# Mutating a minibinder against an acyl-CoA thioesterase

The site on this acyl-CoA thioesterase from Pseudomonadota poses a mixed chemical problem. A helix bearing aromatic and charged side chains lies beside a β-strand whose backbone offers hydrogen bonds, and loops flank both. A binder has to suit greasy and polar surfaces at once.

Target sequence: MKFTREITVRFEHCDAAGLMFYPRFFGLVNEMVEDWFAALGFSFRQMHLEAKKGVPTVKFDAQFGRPARMGDKLTQTLHMQEIGGASCTLKHEASVDGAPVAQFEQVIVYVDLAGMGPEPWPEPLRKAMAAYQERA

Starting 82-residue minibinder: GPVNPLRVAERELEEILAEHPPFQLPDIKEILVSVEAINVEALWPPPSDDDDDRVLLKIIVTIPLLDGSGELRVVREVRRGR

This is the structural model for those sequences.
């Protein structure tokens, strides 16, 4: 399944012409990943402050097409394309009224913030993430 | 704390687009951005503060030229502390 949210494109997202400025999508991607992990039951607060774990991005490819405009309802979707022992590849899509606006491919790694290295996904987390894996 | 590559990429892309504004024509060809962590171990907690000038991120932005003659490709290498 895909993790989905909808946001309204705000004044703060836009350039002087009222078009969503491409760099602002990176903030939306950060929010999307944080919200996804919270929905999995592994909020960033729990991971960073309690467990001292993180999921930094190590590779990110973005493709921007037609612009979104101030006031548009932007639909963001996220799904998992594949998962390794400590890594995960995510596919993001953003659209307005079903028309594509942007898409992203993101690789994140599960790390110990105290020990400075990748660690295997905890089994409960890996299982929860698997619900969002791409099918067919 | 750890470096957030997407926050860094946001700032670099903003600077690149200010220098090379894309045209706002209908059906504008896609702008491509690639971000790769080069020294992955340097992304979370900072190394000791001995003049670390290693490249952390490589950022490549590809912007199609309006006249159809090709594309502009901009490369940024982002370093810690420099």
């Amino acid at each position: 399944m895909k993790f989905t949210r909808e946001i309204t494109v705000r004044f703060e997202h836009c350039d002087a012409a009222g078009l969503m400025f491409y760099p602002r999508f990176f903030g939306l991607v950060n929010e999307m990943v944080e919200d996804w992990f919270a929905a999995l039951g592994f909020s960033f607060r729990q991971m960073h402050l309690e467990a001292k774990k993180g999921v930094p991005t190590v590779k990110f490819d973005a493709q921007f097409g037609r612009p979104a405009r101030m006031g548009d309802k932007l639909t963001q979707t996220l799904h998992m394309q594949e998962i390794g022992g400590a890594s995960c590849t995510l596919k993001h899509e953003a659209s307005v009224d079903g028309a594509p606006v942007a898409q992203f491919e993101q690789v994140i790694v599960y790390v110990d913030l105290a020990g400075m290295g990748p660690e295997p996904w905890p089994e409960p987390l890996r299982k929860a993430m698997a619900a969002y894996q791409e099918r067919a | 704390g750890p470096v957030n590559p997407l926050r860094v990429a946001e700032r670099e892309l903003e600077e690149i687009l200010a220098e090379h504004p894309p045209f706002q024509l209908p059906d504008i060809k896609e702008i491509l951005v690639s971000v790769e962590a080069i020294n992955v171990e340097a992304l979370w907690p900072p190394p000791s503060d001995d003049d670390d000038d290693r490249v952390l991120l490589k950022i490549i932005v590809t912007i199609p030229l309006l006249d159809g003659s090709g594309e502009l490709r901009v490369v940024r290498e982002v370093r810690r502390g420099r």

Every structure and every effect on binding described here comes from computation rather than experiment.

At the start, the binder's first helix lies against the target's helix, its first strand pairs with target V58 to F64, and its second helix reaches target P56 and V111. Each mutant is compared with the parent sequence, the leading design at that point, and replaces it only if predicted to be better.

## K29->F + P45->R

Binder K29 grazes target F64, and binder P45 grazes target M116. Were the binder to take on K29->F + P45->R, the predicted result would be improved binding. The new phenylalanine rests against target Y22, while the arginine finds no lasting partner. Aromatic contact is a plausible source of the gain, though neither mutation is tested alone. Both enter the parent sequence.

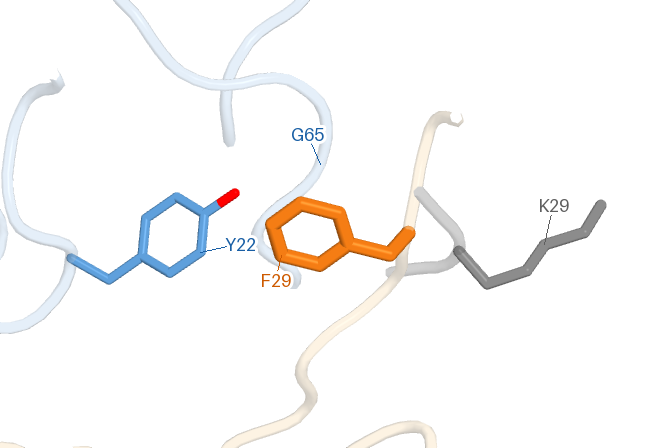
K29->F near target Y22 and G65, with the old side chain gray, the new one orange and target residues blue. Throughout, dashed lines are the polar contacts of just the one model drawn; the text follows the consensus of the predictions, so the two can differ.

## N4->H + A9->M + E10->G + S34->T

Binder N4 brushes target N30, A9 meets target F26, and S34 hydrogen-bonds to target D61. Binder E10 lies against target P23 and F26 and forms a salt bridge with R24. This set is predicted to underperform the parent sequence by a wide margin. Histidine and threonine keep the old contacts, and methionine adds target F60. Glycine loses the salt bridge and tends to destabilize helices, making it a likely contributor.

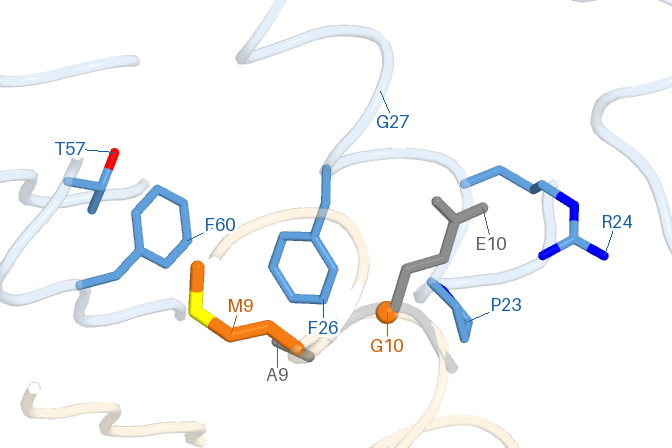
E10->G and A9->M with target P23, R24, F26 and F60.

## L13->V + I28->Y

Binder L13 sits against target Y22, P23 and F26, while I28 skims target R66. The mutant's computed affinity comes out about even with that of the parent sequence. Valine gives up target Y22 but holds the other two, and tyrosine only skims target G65. A smaller hydrophobic residue seems tolerable at position 13 here, but neither mutation is kept.

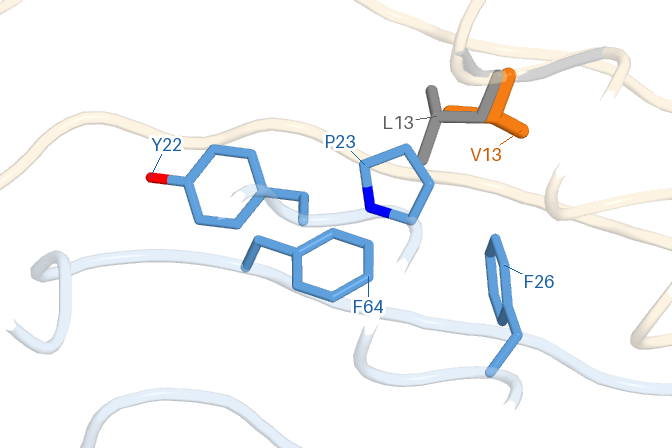
L13->V with target Y22, P23 and F26.

## E10->D + E14->N

Both binder glutamates pair with target R24 and touch P23; E10 also meets target F26, and E14 target F21. Adopting E10->D + E14->N would bring a large predicted loss of binding. Aspartate preserves the contacts of position 10, but asparagine retains only target F21. The missing salt bridge probably matters, and both replacements also favor a helix less than glutamate does.

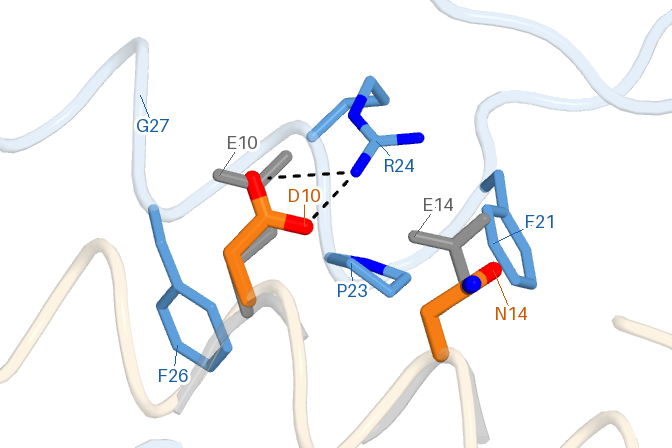
E10->D and E14->N with target F21, P23, R24 and F26.

## E12->L + L32->E

Binder E12 has no persistent partner on the target, and L32 leans on target Q63. This pair is expected to underperform the parent sequence. Leucine 12 remains out of contact, glutamate 32 only grazes target A62 and Q63, and binder E30 loses its hydrogen bond to Q63. A looser fit along the strand may explain the decline.

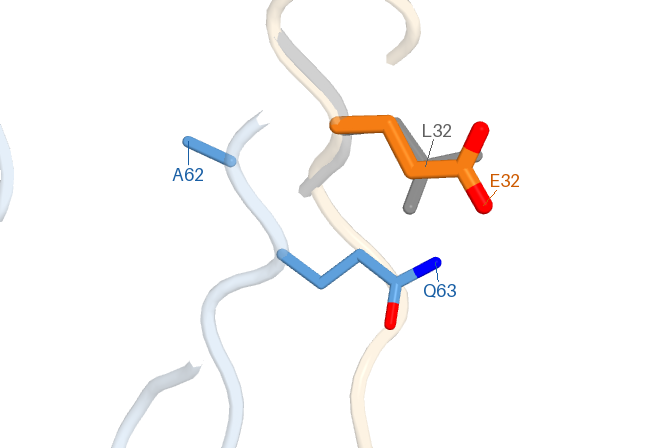
L32->E beside target A62 and Q63.

## P2->L + L17->F

Binder P2 brushes target L113, and L17 contacts target F21 and P23. In predicted affinity, P2->L + L17->F comes out ahead of the parent sequence. Leucine reaches target P56, and phenylalanine spans target F21, Y22 and P23. Binder P22 also settles against target Y22. Either mutation could help by covering more nonpolar surface, and both are carried forward.

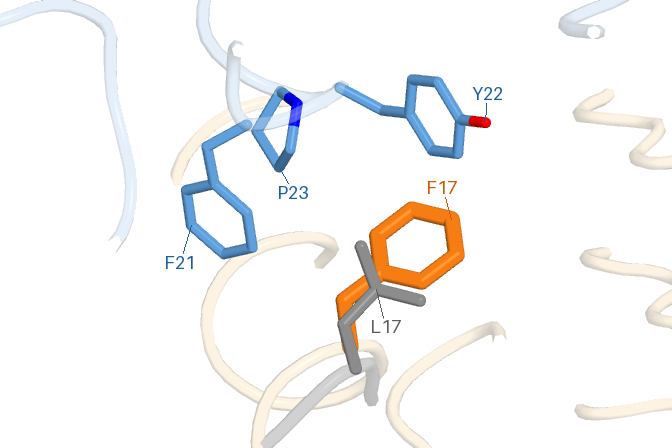
L17->F with target F21, Y22 and P23.

## V35->I + W44->I

Binder V35 makes a backbone hydrogen bond with target F60, while W44 covers target P56, V111, G117 and P118. With both changed to isoleucine, modelled binding would fall sharply. No reliable bound arrangement emerges, so new contacts cannot be assigned. Isoleucine can still make the backbone bond, which suggests that losing the broad tryptophan ring is the greater cost.

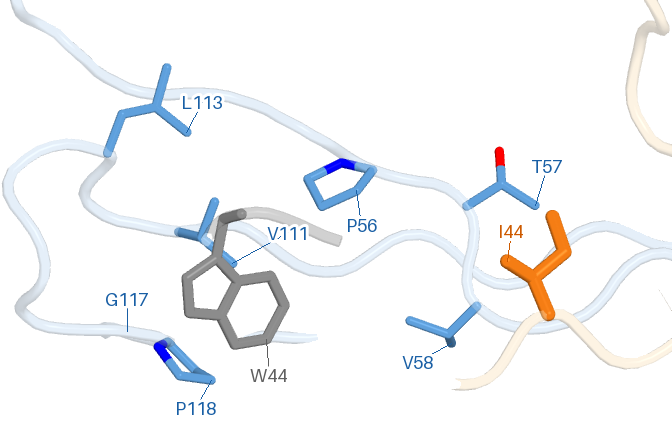
W44->I, laid onto the earlier design's pose, with target P56, V111, G117 and P118.

## V40->P + I60->V

Binder V40 lightly touches target V58, and I60 makes no regular contact with the target. The pair is predicted to roughly match the parent sequence. Proline keeps the same light touch and valine stays off the interface, consistent with peripheral roles. The parent sequence is unchanged.

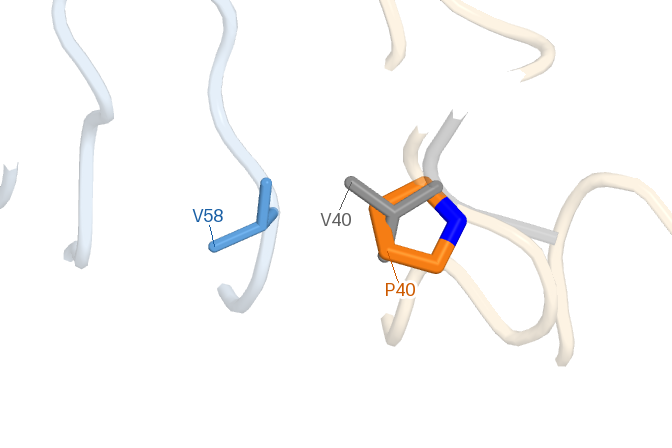
V40->P beside target V58.

## L13->V + E36->K

Binder L13 now contacts target P23 and F26, and E36 lies at the fringe of target V58 and K59. This mutant's computed affinity falls far behind that of the parent sequence, and its position on the target is uncertain. Since L13->V was tolerated earlier, suspicion falls on placing a lysine near target K59, where like charges could repel. The parent sequence has changed since then, however, so valine may share the blame.

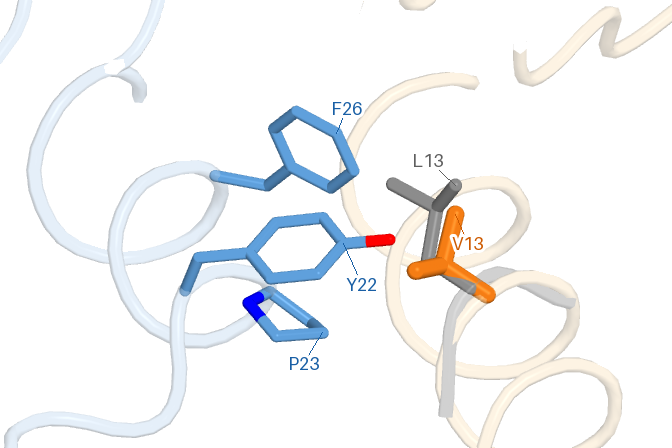
L13->V with target Y22, P23 and F26.

## L32->K + V40->P + I60->V + P64->T

Binder L32 rests on target Q63 and V40 skims target V58; I60 and P64 lack consistent target partners. Taking on all four mutations would improve predicted binding. Lysine keeps the contact with target Q63, perhaps through its long aliphatic stem, and the other three gain nothing directly. Elsewhere, binder Q24 now meets target L19 and Y22 and hydrogen-bonds to the backbone of M20.

V40->P + I60->V made little difference on its own, pointing toward L32->K, P64->T or the combination, although the contacts do not explain why the Q24 loop engages. All four join the parent sequence.

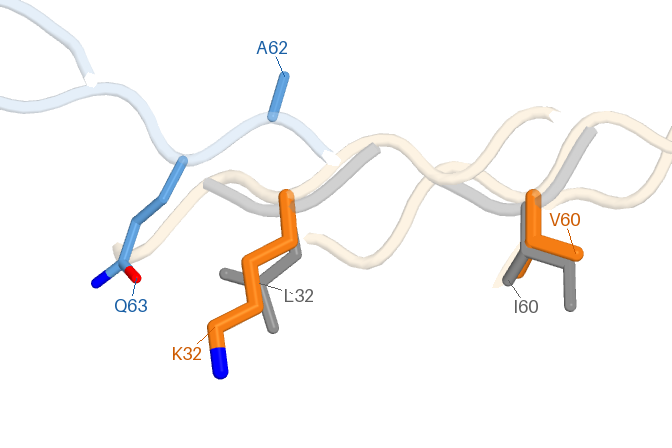
L32->K and I60->V, with target A62 and Q63.

## N4->Q + L6->F + A9->Q + E14->K

Binder N4 hydrogen-bonds to target N30, and L6 nestles among target F26, V29, N30 and F60. Binder A9 meets target F26, and E14 pairs with target R24. This set is expected to trail the parent sequence badly. Both glutamines disengage, phenylalanine contacts only target N30 and T57, and lysine brings a positive charge close to R24. Lost hydrophobic fit and charge repulsion are both plausible causes.

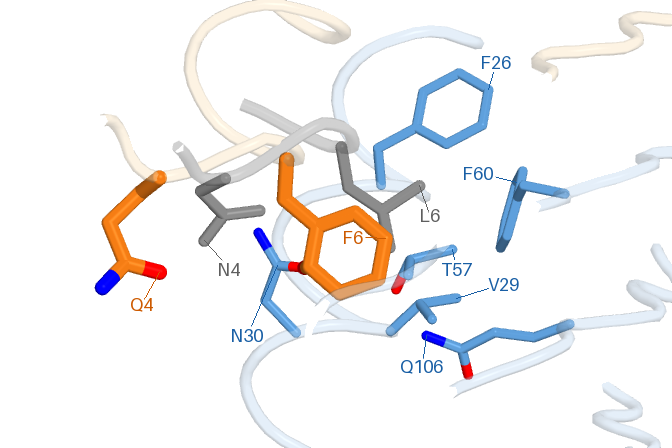
L6->F and N4->Q with target F26, V29, N30, T57 and F60.

## L6->S + P22->Y

Binder L6 occupies the patch around target F26, V29 and F60, while binder P22 lies against target Y22. The mutant's predicted affinity comes out far below that of the parent sequence. Serine keeps only target N30, and the new tyrosine finds no stable contact. Both serine and phenylalanine at position 6 lose the nonpolar patch, suggesting that leucine's shape matters as well as its hydrophobicity.

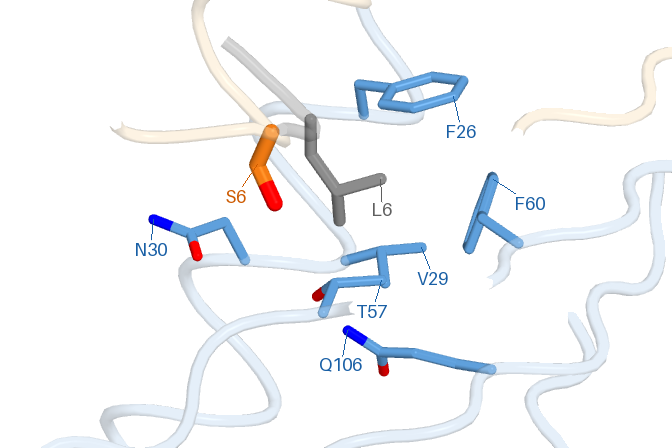
L6->S with target F26, V29, N30 and F60.

## R7->L + A9->L

Binder R7 grazes target N30, and A9 touches target F26. Were both to become leucine, the modelled result would be much weaker binding. Leucine 7 still only grazes the target. Leucine 9 adds target F60, but binder L6 loses target F26, and binder L2 and P22 also lose contacts. A larger residue at position 9 may disturb how the helix sits, though every such mutation comes with others.

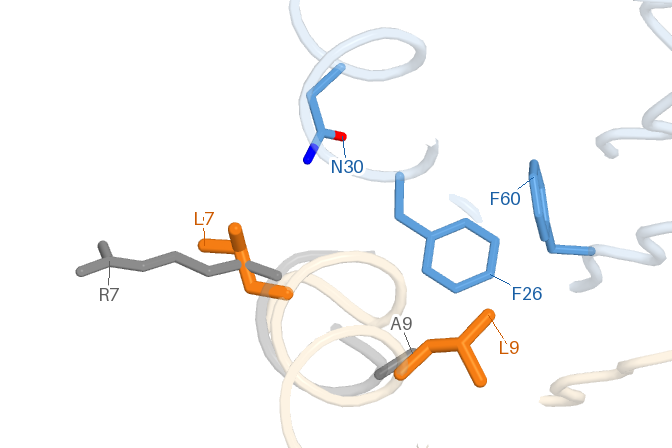
A9->L and R7->L with target F26, N30 and F60.

## A37->Y + L66->D

Binder A37 touches target V58 and hydrogen-bonds to its backbone, whereas L66 has no regular target partner. This pair is predicted to perform far worse than the parent sequence. Tyrosine keeps both interactions and adds target T57, but binder Q24 loses its hold on target L19, M20 and Y22. The ring may shift the binder, or aspartate may unsettle its fold; the contacts cannot decide.

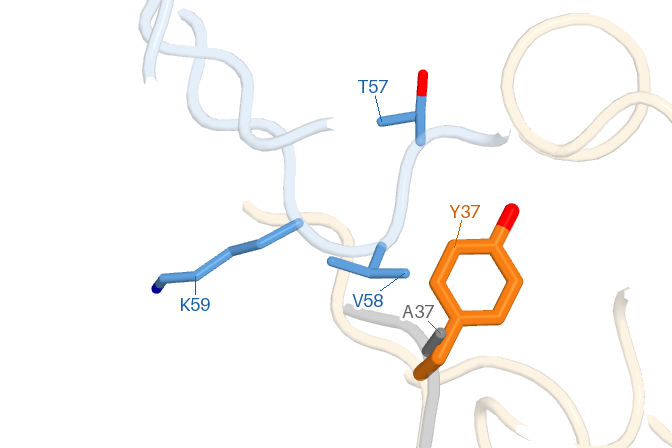
A37->Y with target T57, V58 and K59.

## L2->V + N4->D + F17->Y + L43->I

Binder L2 contacts target P56 and L113, N4 bonds to target N30, F17 spans target F21 to P23, and L43 skims target P56 to V58. In computed affinity, this mutant comes out behind the parent sequence. Aspartate preserves the hydrogen bond and isoleucine settles on target P56, but valine loses P56 and tyrosine retains only target F21. The added hydroxyl may suit that nonpolar surface poorly.

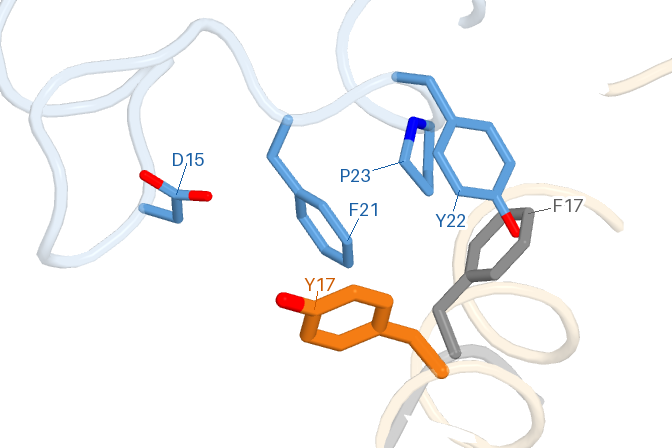
F17->Y with target D15, F21, Y22 and P23.

## P26->I + W44->Y

Binder P26 lies along target G65, R66 and P67, and W44 covers target P56, V111, G117 and P118. Taking on P26->I + W44->Y would greatly weaken predicted binding. Isoleucine keeps all of proline's partners, whereas tyrosine loses target P56 and P118. A single ring seems too small for this surface, though removing proline could also loosen the binder's loop.

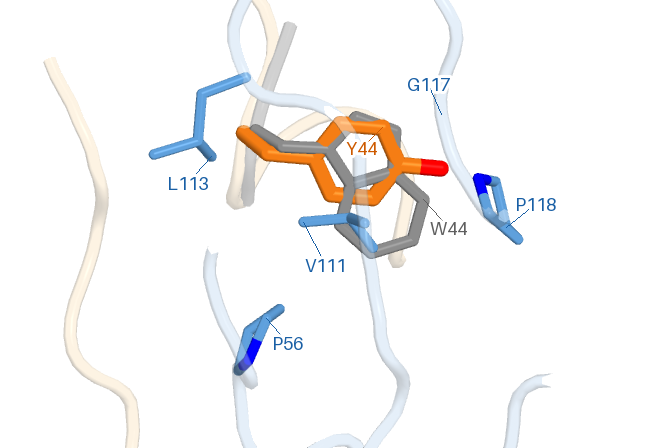
W44->Y with target P56, V111, G117 and P118.

## E30->H + A37->L

Binder E30 hydrogen-bonds to target Q63, and A37 pairs with target V58. This set is expected to fall well short of the parent sequence. Histidine loses the hydrogen bond. Leucine keeps alanine's contacts, but binder L2 and W44 both slip off target P56. Bulk at position 37 may displace neighboring parts of the binder, an inference that also fits the tyrosine mutant.

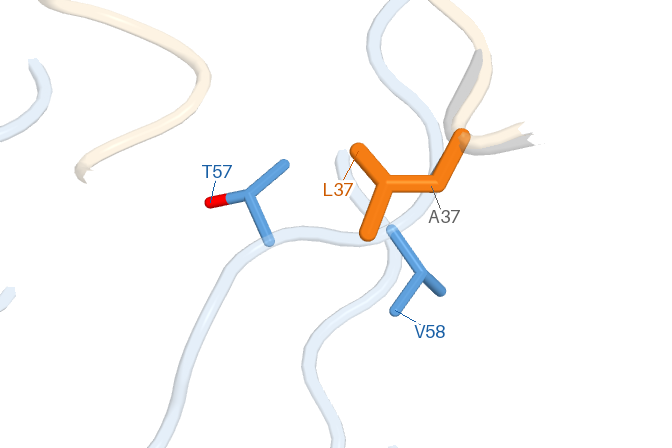
A37->L beside target T57 and V58.

## The resulting design

The best design carries P2->L + L17->F + K29->F + L32->K + V40->P + P45->R + I60->V + P64->T. It is predicted to bind far better than the starting minibinder, with a confidently modelled interface.

Final sequence: GLVNPLRVAERELEEIFAEHPPFQLPDIFEIKVSVEAINPEALWRPPSDDDDDRVLLKIVVTITLLDGSGELRVVREVRRGR

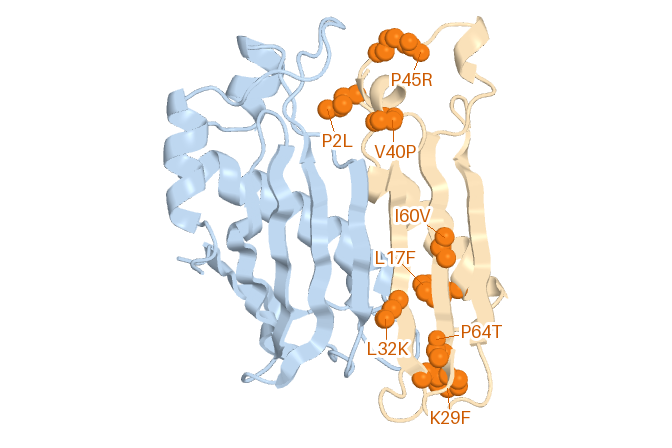
The whole final complex, with the target pale blue, the binder pale orange and side chains that differ from the start as orange spheres.

## What this target wants

Along the target's helix, the predictions favor fitted nonpolar side chains: binder L6 against target F26, V29 and F60, a small A9, an aliphatic residue at 13, and F17 across target F21, Y22 and P23. Binder glutamates at 10 and 14 complement target R24.

Along the strand, they favor backbone pairing through binder I31, V33, V35 and A37, with polar E30 and S34 meeting target Q63 and D61. At the flanks, binder L2 and the broad ring of W44 cover the surface around target P56, while binder Q24 reaches the loop at target L19 and M20.

The predictions disfavor mutants with extra bulk at binder positions 9 or 37, a smaller residue at 44, serine or phenylalanine at 6, or a positive charge near target R24 or K59. Because these mutations always come in combination, each individual preference remains an inference.